Antibody replacements against a bacterial CdiI immunity protein

The binder, an antibody Fv, covers a patch of a bacterial CdiI immunity protein where helices and loops present acidic, aromatic and other nonpolar side chains. All structures and binding outcomes here are computed predictions, not measurements.

Target sequence: MTPVEIEDLRQFFGAYFHQDWCLDANEPDQIVQQYLSEGRSLKELTRLALLIEKYAELMDDDSALERALFSDLWCYYMPSADGLAAHAWLRHVASLLKATK

Starting heavy and light chains: VH: QVQLQQSGPGLVKPSQTLSLTCGISGDSGSITKVYGNWLRQSPSRGLEWLGRTAYRSRWKNDYAVSMKSRITINPDTSRNQFSLQLNSVTPEDTAVYYCARRTYEPGSSSFIYNVVWGRGTLVTVSS VL: QSVLTQPPSASGTPGQRVTISCSGSSSNIGRGGVNWYQQVPGKPPKLLIYYNDRRSSGVSDRFSGSKSGTSASLAISGLQSEDEADYYCEALDPSIKEWVFGGGTKLTVL

Structure prediction before any mutation:
């Protein structure tokens, strides 16, 4: 992935899943809904969903992908704490972004 | 650099309202870009988080459960300040009160977390 | 009573390595990150470490943090007289939506 693509992912994950994201919402899906409520264009949402899917494909190992969420993308949410595989969570987030008209 | 300036009275009578303000100044000191927090510190209770105000499309406030019935934190964008009001104080509310800002600064390849604390204000509640 | 548990005191001599522990629960340290603060007498707390092991800007690499399960540790290597201070751990507890603190550890440099 290019540096611009990684930066776009950081602007999403780092900004919305920041260290105190649990004060913003009760669960991760509500954080995604907050992002959606801020007037995003369909083009922006589609691009972000495709970047998330592309990023998830970079690693086969689920534990490695989860570590990379923080180390590469500044994502403070840990899917394994909720019993979720990181790949499954990222696909779920991408599906939420694509579901918006 | 960001600086926090606290003001407010140091002595309050029981049953009255404690009021403090925290001003933010410096190179990136907009109140809408930070998470404004109030905390206090006493010998008997140690450090306690009281609550915060944050702007994400709109203002949202979060308060410690023990404080919710008595506390209000208000942002003031025109003065670049946020305030603490604590109603119905008792001597157990005697503490050093701190404002603090929590930020993660976007616009670079990293989201470095930071917390800056004000100097503190000793508030004594005495009859 | 502090929510997180720290030893009330610690000591070392110049040049030594000292560790300060912080014990929490599955609802706070077990779920999220731990911050560490230094507080010099008469001054406000200063952030040293955020999210378990990340040093804040301008903080010496003599300071390091770690987390295992529901416990966290701050380590200070090459101890210096200016390290004499109180040290606090802090964690976000998602179950109550609050920041919770340790009781503090007074570090003495002998």
């Amino acid at each position: 992935m290019t540096p611009v693509e990684i930066e776009d992912l950081r602007q999403f994950f780092g900004a919305y899943f920041h260290q105190d994201w649990c004060l913003d919402a009760n669960e991760p899906d509500q954080i995604v809904q907050q992002y959606l409520s801020e007037g995003r264009s369909l083009k922006e949402l589609t691009r972000l969903a495709l970047l998330i899917e592309k990023y998830a494909e970079l690693m086969d190992d689920d534990s490695a992908l989860e570590r990379a969420l923080f180390s590469d993308l500044w994502c403070y949410y840990m899917p394994s704490a909720d019993g979720l595989a990181a790949h499954a969570w990222l696909r779920h987030v991408a599906s939420l972004l694509k579901a918006t008209k | 650099q960001v600086q926090l300036q606290q003001s407010g009275p140091g002595l309050v009578k029981p049953s009255q309202t404690l009021s403090l303000t925290c001003g933010i100044s410096g190179d990136s000191g907009s109140i809408t870009k930070v998470y404004g927090n109030w905390l206090r510190q006493s010998p008997s209770r140690g450090l306690e988080w009281l609550g915060r105000t944050a702007y994400r499309s709109r203002w949202k406030n979060d308060y410690a459960v023990s404080m919710k019935s008595r506390i209000t934190i208000n942002p003031d964008t025109s003065r670049n300040q946020f305030s603490l009001q604590l109603n119905s104080v008792t001597p157990e509310d005697t503490a050093v009160y701190y404002c603090a800002r929590r930020t993660y600064e976007p616009g670079s390849s990293s989201f470095i977390y930071n917390v800056v604390w004000g100097r503190g204000t000793l508030v004594t509640v005495s009859s | 009573q502090s929510v997180l548990t720290q030893p009330p005191s610690a000591s070392g001599t110049p040049g030594q390595r000292v560790t300060i522990s912080c014990s929490g629960s599955s609802s706070n340290i077990g779920r999220g990150g731990v911050n560490w603060y230094q507080q010099v007498p008469g001054k406000p707390p200063k952030l040293l470490i955020y999210y378990n092991d990340r040093r804040s800007s301008g903080v010496s690499d003599r300071f390091s943090g770690s987390k295992s399960g529901t416990s966290a540790s701050l380590a200070i290597s090459g101890l210096q007289s200016e390290d004499e201070a109180d040290y606090y751990c802090e964690a976000l507890d998602p179950s109550i939506k609050e920041w919770v603190f340790g009781g503090g550890t007074k570090l003495t440099v002998l």

Numbering is sequential along each chain, and residues without a chain label are the target's. Each mutant is built from and compared with the parent, the best design so far.

1. Heavy-chain Tyr113, in CDR-H3, rests against target Gln19. Is Tyr113→Phe in that chain tolerated without loss of predicted affinity? Result: Yes, predicted affinity is about unchanged, and the parent stays. Phenylalanine only grazes Gln19, but the hydroxyl appears dispensable.

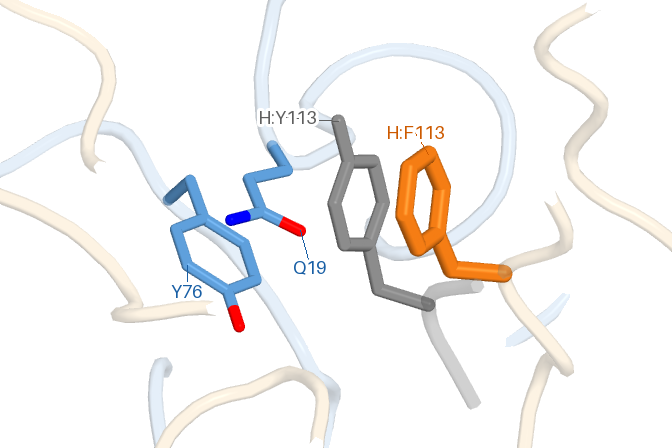
Heavy-chain Tyr113→Phe near Gln19 and Tyr76, with the old side chain gray, the new one orange and target residues blue. Dashes in these pictures mark polar contacts in a single prediction; the text follows the consensus of the predictions, so the two can differ.

2. Light-chain Leu92, in CDR-L3, lies against Asp20, Cys22 and Leu23. How does light-chain Leu92→Arg compare with the parent? Result: It falls short in predicted affinity, and no reliable pose emerges. A long, charged side chain probably fits poorly here, despite the nearby aspartate.

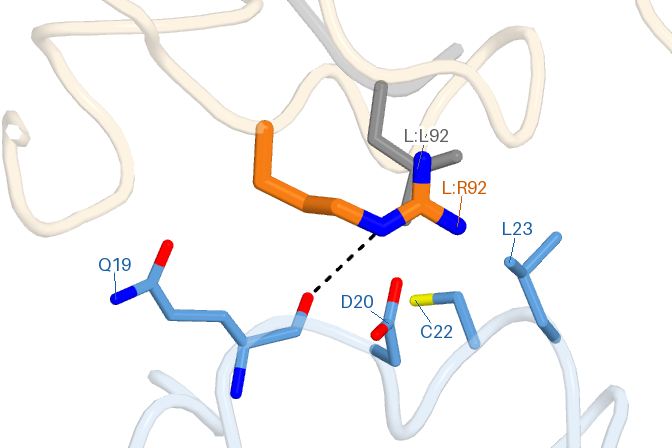
Light-chain Leu92→Arg near Asp20, Cys22 and Leu23.

3. Heavy-chain Tyr104 (CDR-H3) contacts His18, while light-chain Glu98 (CDR-L3) has no stable partner. Tell me if heavy-chain Tyr104→Met with light-chain Glu98→Pro compromises binding. Result: Yes, predicted binding is severely compromised, with no dependable pose. Either losing the ring or constraining the loop with proline could be responsible.

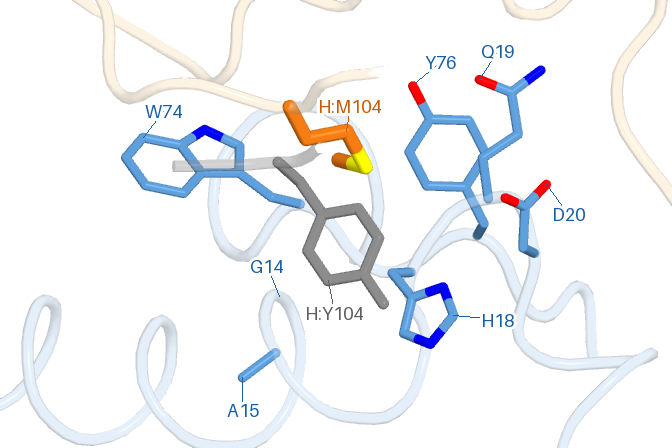
Heavy-chain Tyr104→Met near His18, Gln19 and Asp20.

4. Light-chain Leu92 still contacts Asp20, Cys22 and Leu23. Is light-chain Leu92→Ala tolerated? Result: Yes, predicted affinity even improves, and this mutant becomes the parent. Alanine keeps only Leu23, but heavy-chain Phe111 gains His18 and light-chain Arg54 hydrogen-bonds to Tyr76. Less bulk may let the surrounding loops settle better.

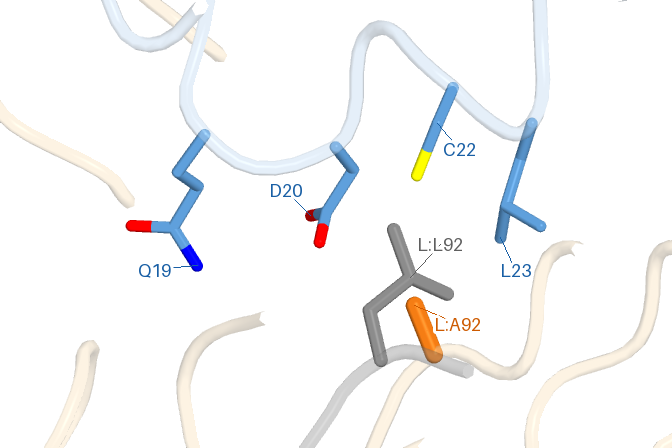
Light-chain Leu92→Ala near Asp20, Cys22 and Leu23.

5. Heavy-chain Arg56 (CDR-H2) forms salt bridges with Asp24 and Glu38 and bonds to the Ala15 backbone. Light-chain Arg31 (CDR-L1) grazes Cys22, and light-chain Tyr51 (CDR-L2) covers Gln19, Phe70 and Tyr76. How does heavy-chain Arg56→Leu with light-chain Arg31→Lys and Tyr51→Arg compare? Result: It falls far short in predicted affinity and cannot be placed reliably. Lost salt bridges and aromatic packing are both plausible causes.

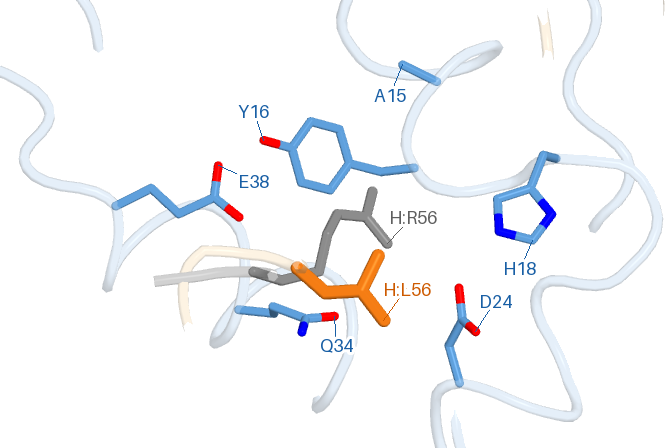
Heavy-chain Arg56→Leu, laid onto the parent's pose, near Ala15, Asp24 and Glu38.

6. Heavy-chain Ser57 (CDR-H2) hydrogen-bonds to Ser37 and touches Glu38, while light-chain Asn35 (CDR-L1) brushes Gln19. Do heavy-chain Ser57→His and light-chain Asn35→Ala compromise binding? Result: Yes, predicted binding weakens. Histidine touches Ser37 without the hydrogen bond, which may matter, although the alanine could also contribute.

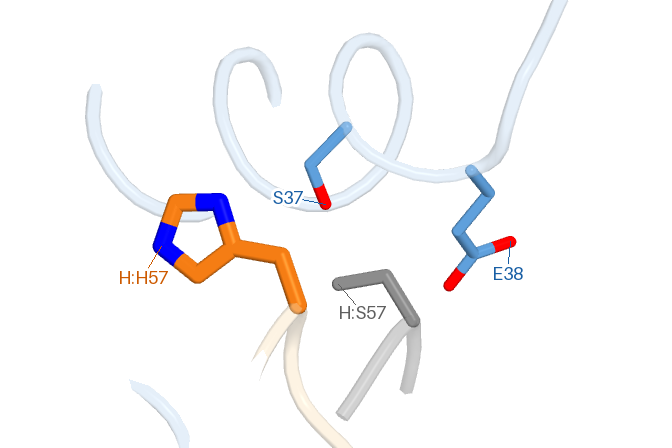
Heavy-chain Ser57→His near Ser37 and Glu38.

7. Heavy-chain Phe111 (CDR-H3) sits against Gly14, His18, Trp74 and Tyr76. Is heavy-chain Phe111→Leu tolerated? Result: Yes, with predicted affinity essentially unchanged, so the parent stays. Leucine keeps all but Tyr76, suggesting that a nonpolar side chain suffices without a ring.

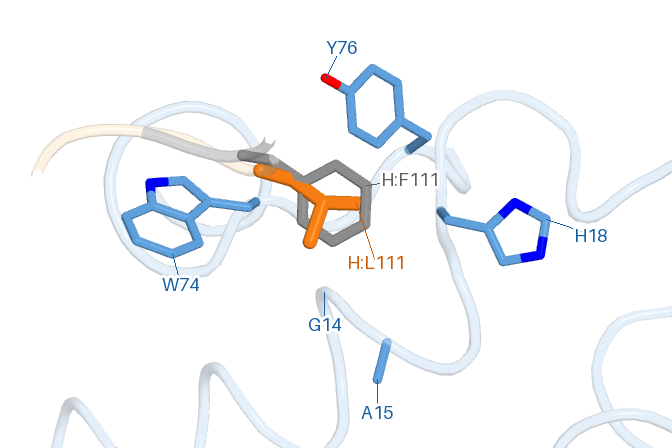
Heavy-chain Phe111→Leu near Gly14, His18, Trp74 and Tyr76.

8. How does heavy-chain Phe111→Trp, at that same largely aromatic patch, compare with the parent? Result: It falls short in predicted affinity. Tryptophan keeps Gly14 and Trp74 and reaches Ala15, but loses His18 and Tyr76. The larger ring probably seats poorly.

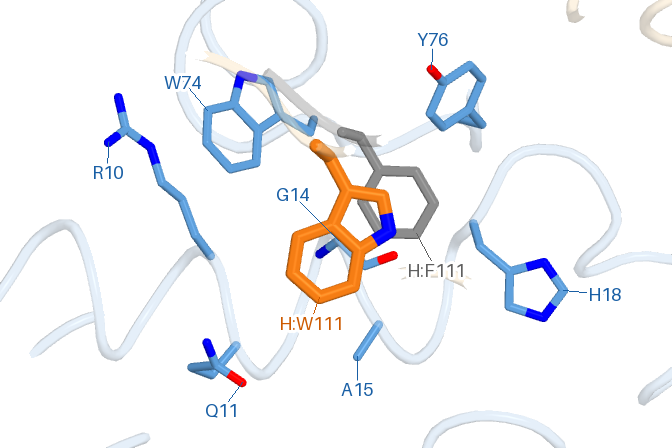
Heavy-chain Phe111→Trp near Gly14, Ala15, His18 and Trp74.

9. Heavy-chain Arg56 pairs with Asp24 and Glu38, and light-chain Asn35 brushes Gln19. Tell me if heavy-chain Arg56→Ala with light-chain Asn35→Asp compromises binding. Result: Yes, predicted binding suffers, and the binder adopts a different pose. Alanine touches Ala15 and Tyr16, while aspartate finds no lasting partner. Both replacements make the binder more negative, which likely suits this acidic surface badly.

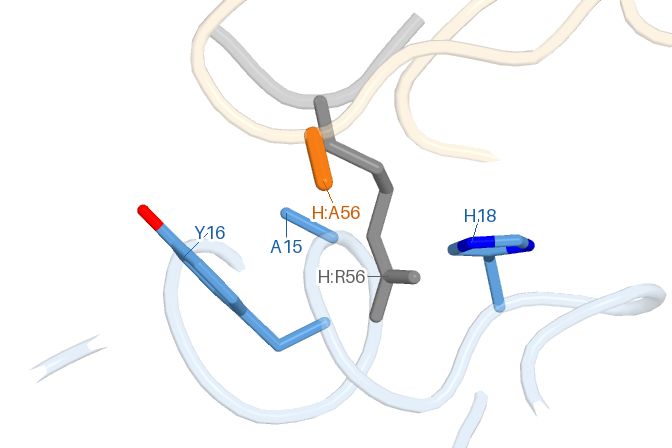
Heavy-chain Arg56→Ala near Ala15, Tyr16 and His18, with the parent laid onto the new pose.

10. Heavy-chain Ser109 (CDR-H3) skims Trp74, and light-chain Asp93 (CDR-L3) skims Leu23. Are heavy-chain Ser109→Met and light-chain Asp93→Phe tolerated together? Result: No, predicted affinity drops sharply, and no trustworthy pose remains. Such faint original contacts do not explain this; the bulkier residues may disturb the loops.

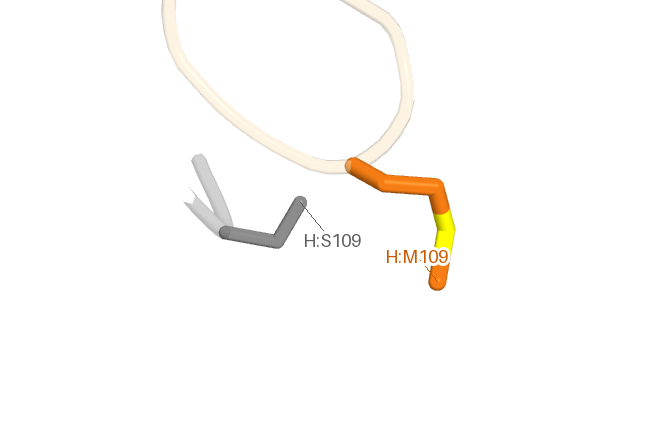
Heavy-chain Ser109→Met laid onto the parent's pose, with no target residue close enough to draw.

11. Heavy-chain Pro106 (CDR-H3) contacts Trp74, light-chain Tyr51 covers Gln19, Phe70 and Tyr76, and light-chain Pro94 (CDR-L3) touches Cys22. How does heavy-chain Pro106→Ser with light-chain Tyr51→Leu and Pro94→Leu compare? Result: It falls short in predicted affinity. Serine bonds to Gln11 but leaves Trp74, and light-chain Leu51 misses Phe70, while light-chain Leu94 keeps Cys22. Reduced packing on target aromatics may be the cost.

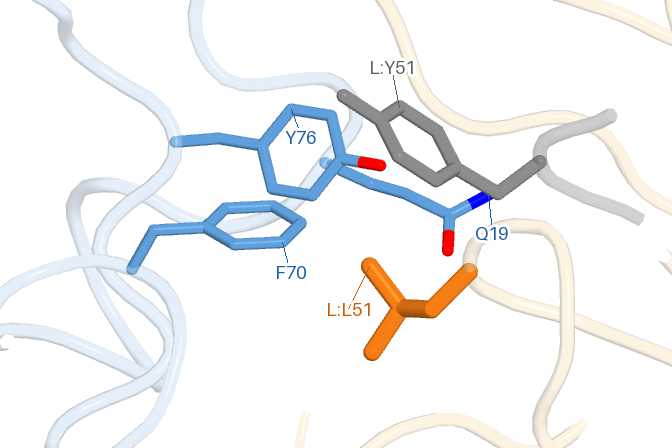
Light-chain Tyr51→Leu near Gln19, Phe70 and Tyr76.

12. Heavy-chain Tyr104 lies along His18, Gln19 and Asp20, hydrogen-bonding to the last. Heavy-chain Gly107 grazes Trp74, which heavy-chain Phe111 also contacts. Do heavy-chain Tyr104→Glu, Gly107→Lys and Phe111→Tyr compromise binding? Result: Yes, predicted binding falls steeply, and the pose shifts. Glutamate leaves the His18 loop, perhaps repelled by Asp20. Lysine finds no partner, and the new tyrosine holds only Tyr76.

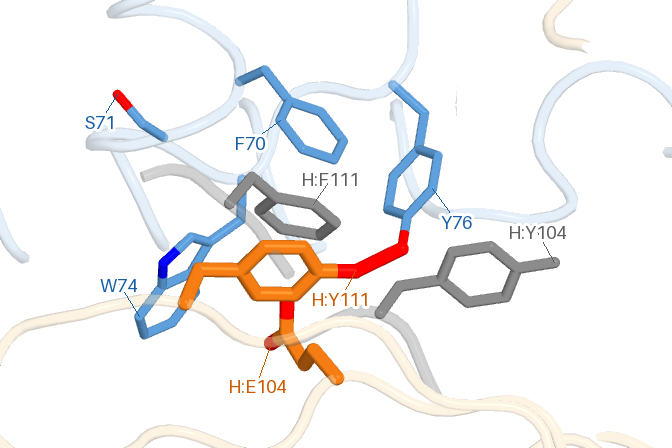
Heavy-chain Phe111→Tyr and Tyr104→Glu near Trp74 and Tyr76, with the parent laid onto the new pose.

13. Light-chain Asp93 skims Leu23, while light-chain Lys97 (CDR-L3) hydrogen-bonds to Asn26 and the backbones of Cys22 and Ala25. Are light-chain Asp93→Glu and Lys97→Ser tolerated? Result: No, predicted affinity declines. Both new residues merely brush Leu23, and serine is probably too short to make the lysine's bonds.

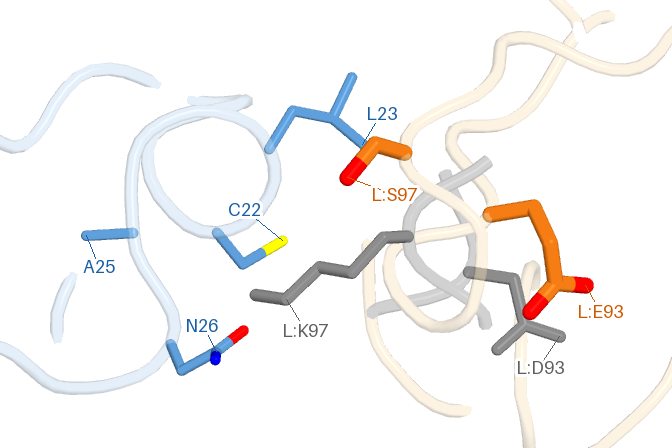
Light-chain Lys97→Ser and Asp93→Glu near Cys22, Leu23, Ala25 and Asn26.

14. Heavy-chain Tyr113 rests against Gln19. How does heavy-chain Tyr113→Asp compare with the parent? Result: It falls short in predicted affinity. Aspartate makes no stable contact, and the pose shifts. Since phenylalanine is tolerated, the missing ring or added negative charge is the likely cause.

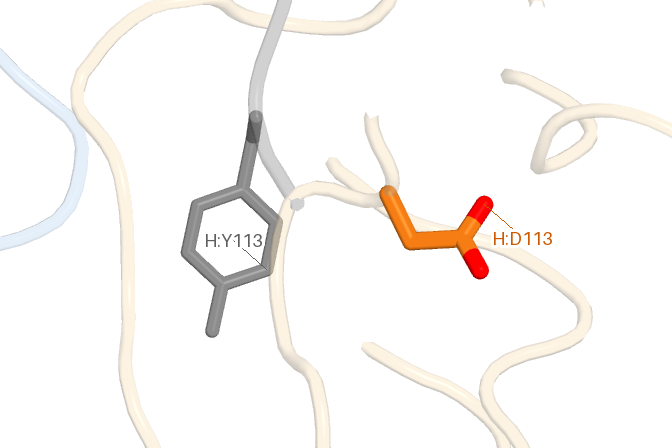
Heavy-chain Tyr113→Asp, with the parent laid onto the new pose and no target residue close enough to draw.

15. Heavy-chain Lys60 (CDR-H2) bonds to the Asp24 backbone, light-chain Tyr51 covers Gln19, Phe70 and Tyr76, and light-chain Pro94 touches Cys22. Tell me if heavy-chain Lys60→His with light-chain Tyr51→Glu and Pro94→Asn compromises binding. Result: Yes, predicted binding is much weaker. Histidine loses contact, glutamate retains only Tyr76, and asparagine keeps Cys22. Poorer packing and a more negative binder may both contribute.

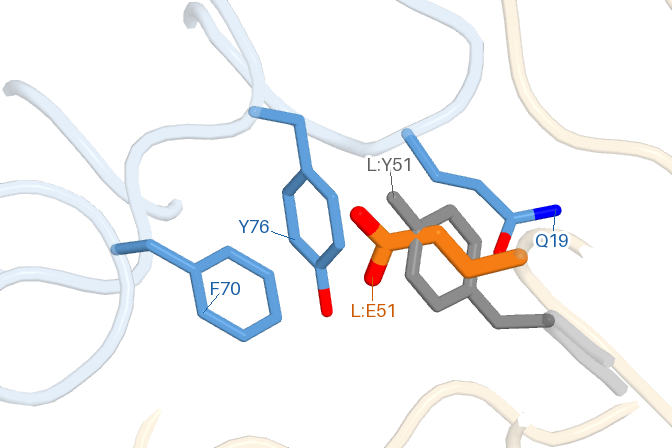
Light-chain Tyr51→Glu near Gln19, Phe70 and Tyr76.

16. Heavy-chain Pro106 contacts Trp74, light-chain Pro94 touches Cys22, and light-chain Trp99 (CDR-L3) rests on Asp20 and Leu23. Is heavy-chain Pro106→Val with light-chain Pro94→Arg and Trp99→Leu tolerated? Result: Yes, predicted affinity even improves, and all three carry forward. Valine adds Arg10, Gln11, Gly14 and Ala15, with a backbone bond to Gln11. Arginine lies against Trp21 and Cys22 and forms salt bridges with Glu27 and Asp82, while leucine keeps Leu23. Broader packing and charge pairing probably help, though no replacement is isolated.

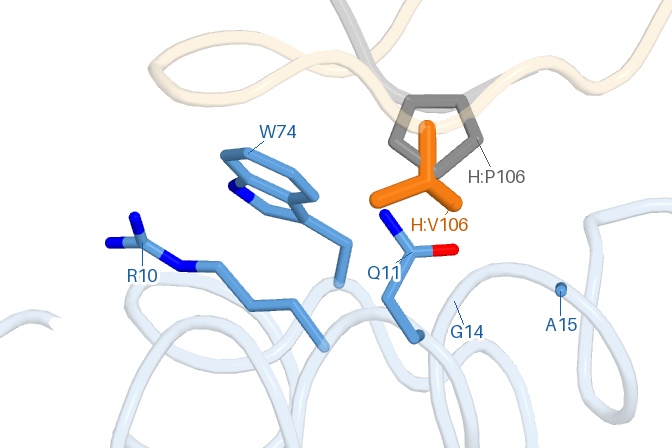
Heavy-chain Pro106→Val near Arg10, Gln11, Gly14, Ala15 and Trp74.

17. Heavy-chain Phe111 now contacts Gly14, Trp74 and Tyr76, and heavy-chain Tyr113 contacts Gln19. How does heavy-chain Phe111→Leu with Tyr113→Phe compare? Result: It outperforms the parent in predicted affinity and replaces it. Leucine keeps only Trp74, phenylalanine brushes Gln19 and Asp20, and light-chain Tyr51 trades Phe70 for His18. Each replacement was neutral in an earlier parent, and these contacts do not explain the gain.

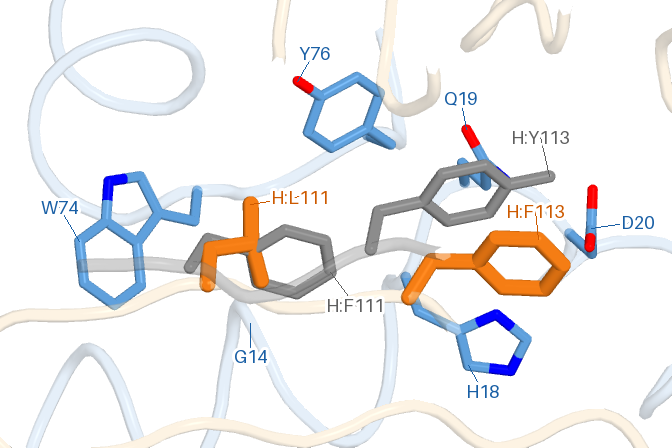
Heavy-chain Phe111→Leu and Tyr113→Phe near Gln19, Asp20 and Trp74.

18. Heavy-chain Ser108 (CDR-H3) grazes Glu7 and Arg10, while light-chain Arg94 pairs with Glu27 and Asp82 and covers Trp21 and Cys22. Do heavy-chain Ser108→Gly and light-chain Arg94→Gly compromise binding? Result: Yes, predicted binding falls heavily. Only a faint Cys22 contact survives from the two positions. Losing the arginine's interactions is the likeliest cause, though looser loops may contribute.

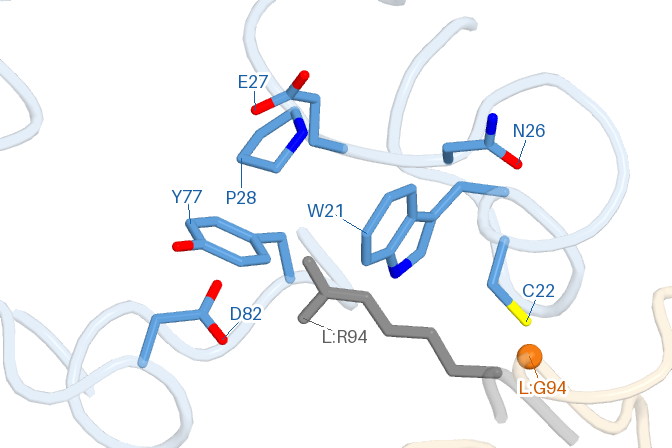
Light-chain Arg94→Gly near Trp21, Cys22, Glu27 and Asp82.

The best design is mutant 17, predicted to bind far better than the start, with a confidently modelled interface. It carries heavy-chain Pro106→Val, Phe111→Leu and Tyr113→Phe, and light-chain Leu92→Ala, Pro94→Arg and Trp99→Leu.

Final heavy and light chains: VH: QVQLQQSGPGLVKPSQTLSLTCGISGDSGSITKVYGNWLRQSPSRGLEWLGRTAYRSRWKNDYAVSMKSRITINPDTSRNQFSLQLNSVTPEDTAVYYCARRTYEVGSSSLIFNVVWGRGTLVTVSS VL: QSVLTQPPSASGTPGQRVTISCSGSSSNIGRGGVNWYQQVPGKPPKLLIYYNDRRSSGVSDRFSGSKSGTSASLAISGLQSEDEADYYCEAADRSIKELVFGGGTKLTVL

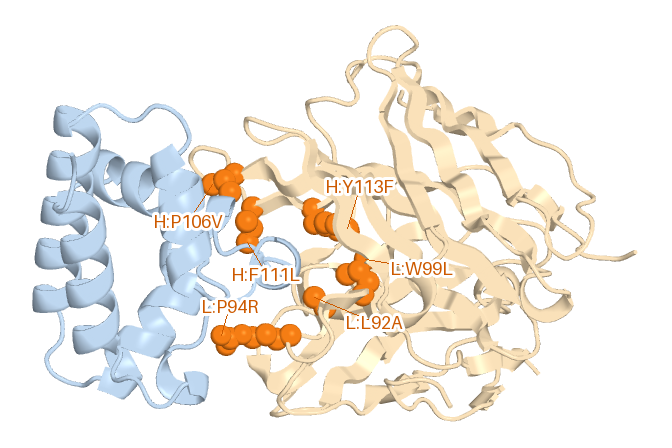
The final complex, with the target pale blue, the binder pale orange and side chains that differ from the start as orange spheres.

The predictions favor positive charge facing the target's acids: heavy-chain Arg52, Arg56 and Arg102 meet Asp24, Glu38 and Asp20 respectively, while light-chain Arg94 meets Glu27 and, with light-chain Arg31, Asp82. Light-chain Lys97 supplies a long hydrogen-bond donor for Asn26. Heavy-chain Tyr104 and light-chain Tyr51 lay rings along the His18 loop, and modest nonpolar residues suit heavy-chain 106 and 111 at Trp74 and light-chain 99 at Leu23. Much of this rests on modelled contacts and combined replacements.

Single replacements argue more directly for a small residue at light-chain 92, a ring at heavy-chain 113, and leucine or phenylalanine at heavy-chain 111. The predictions disfavor arginine, aspartate and tryptophan at those respective positions and, less certainly, added negative charge or loss of the contacting arginines and tyrosines at heavy-chain 56 and 104 and light-chain 51 and 94.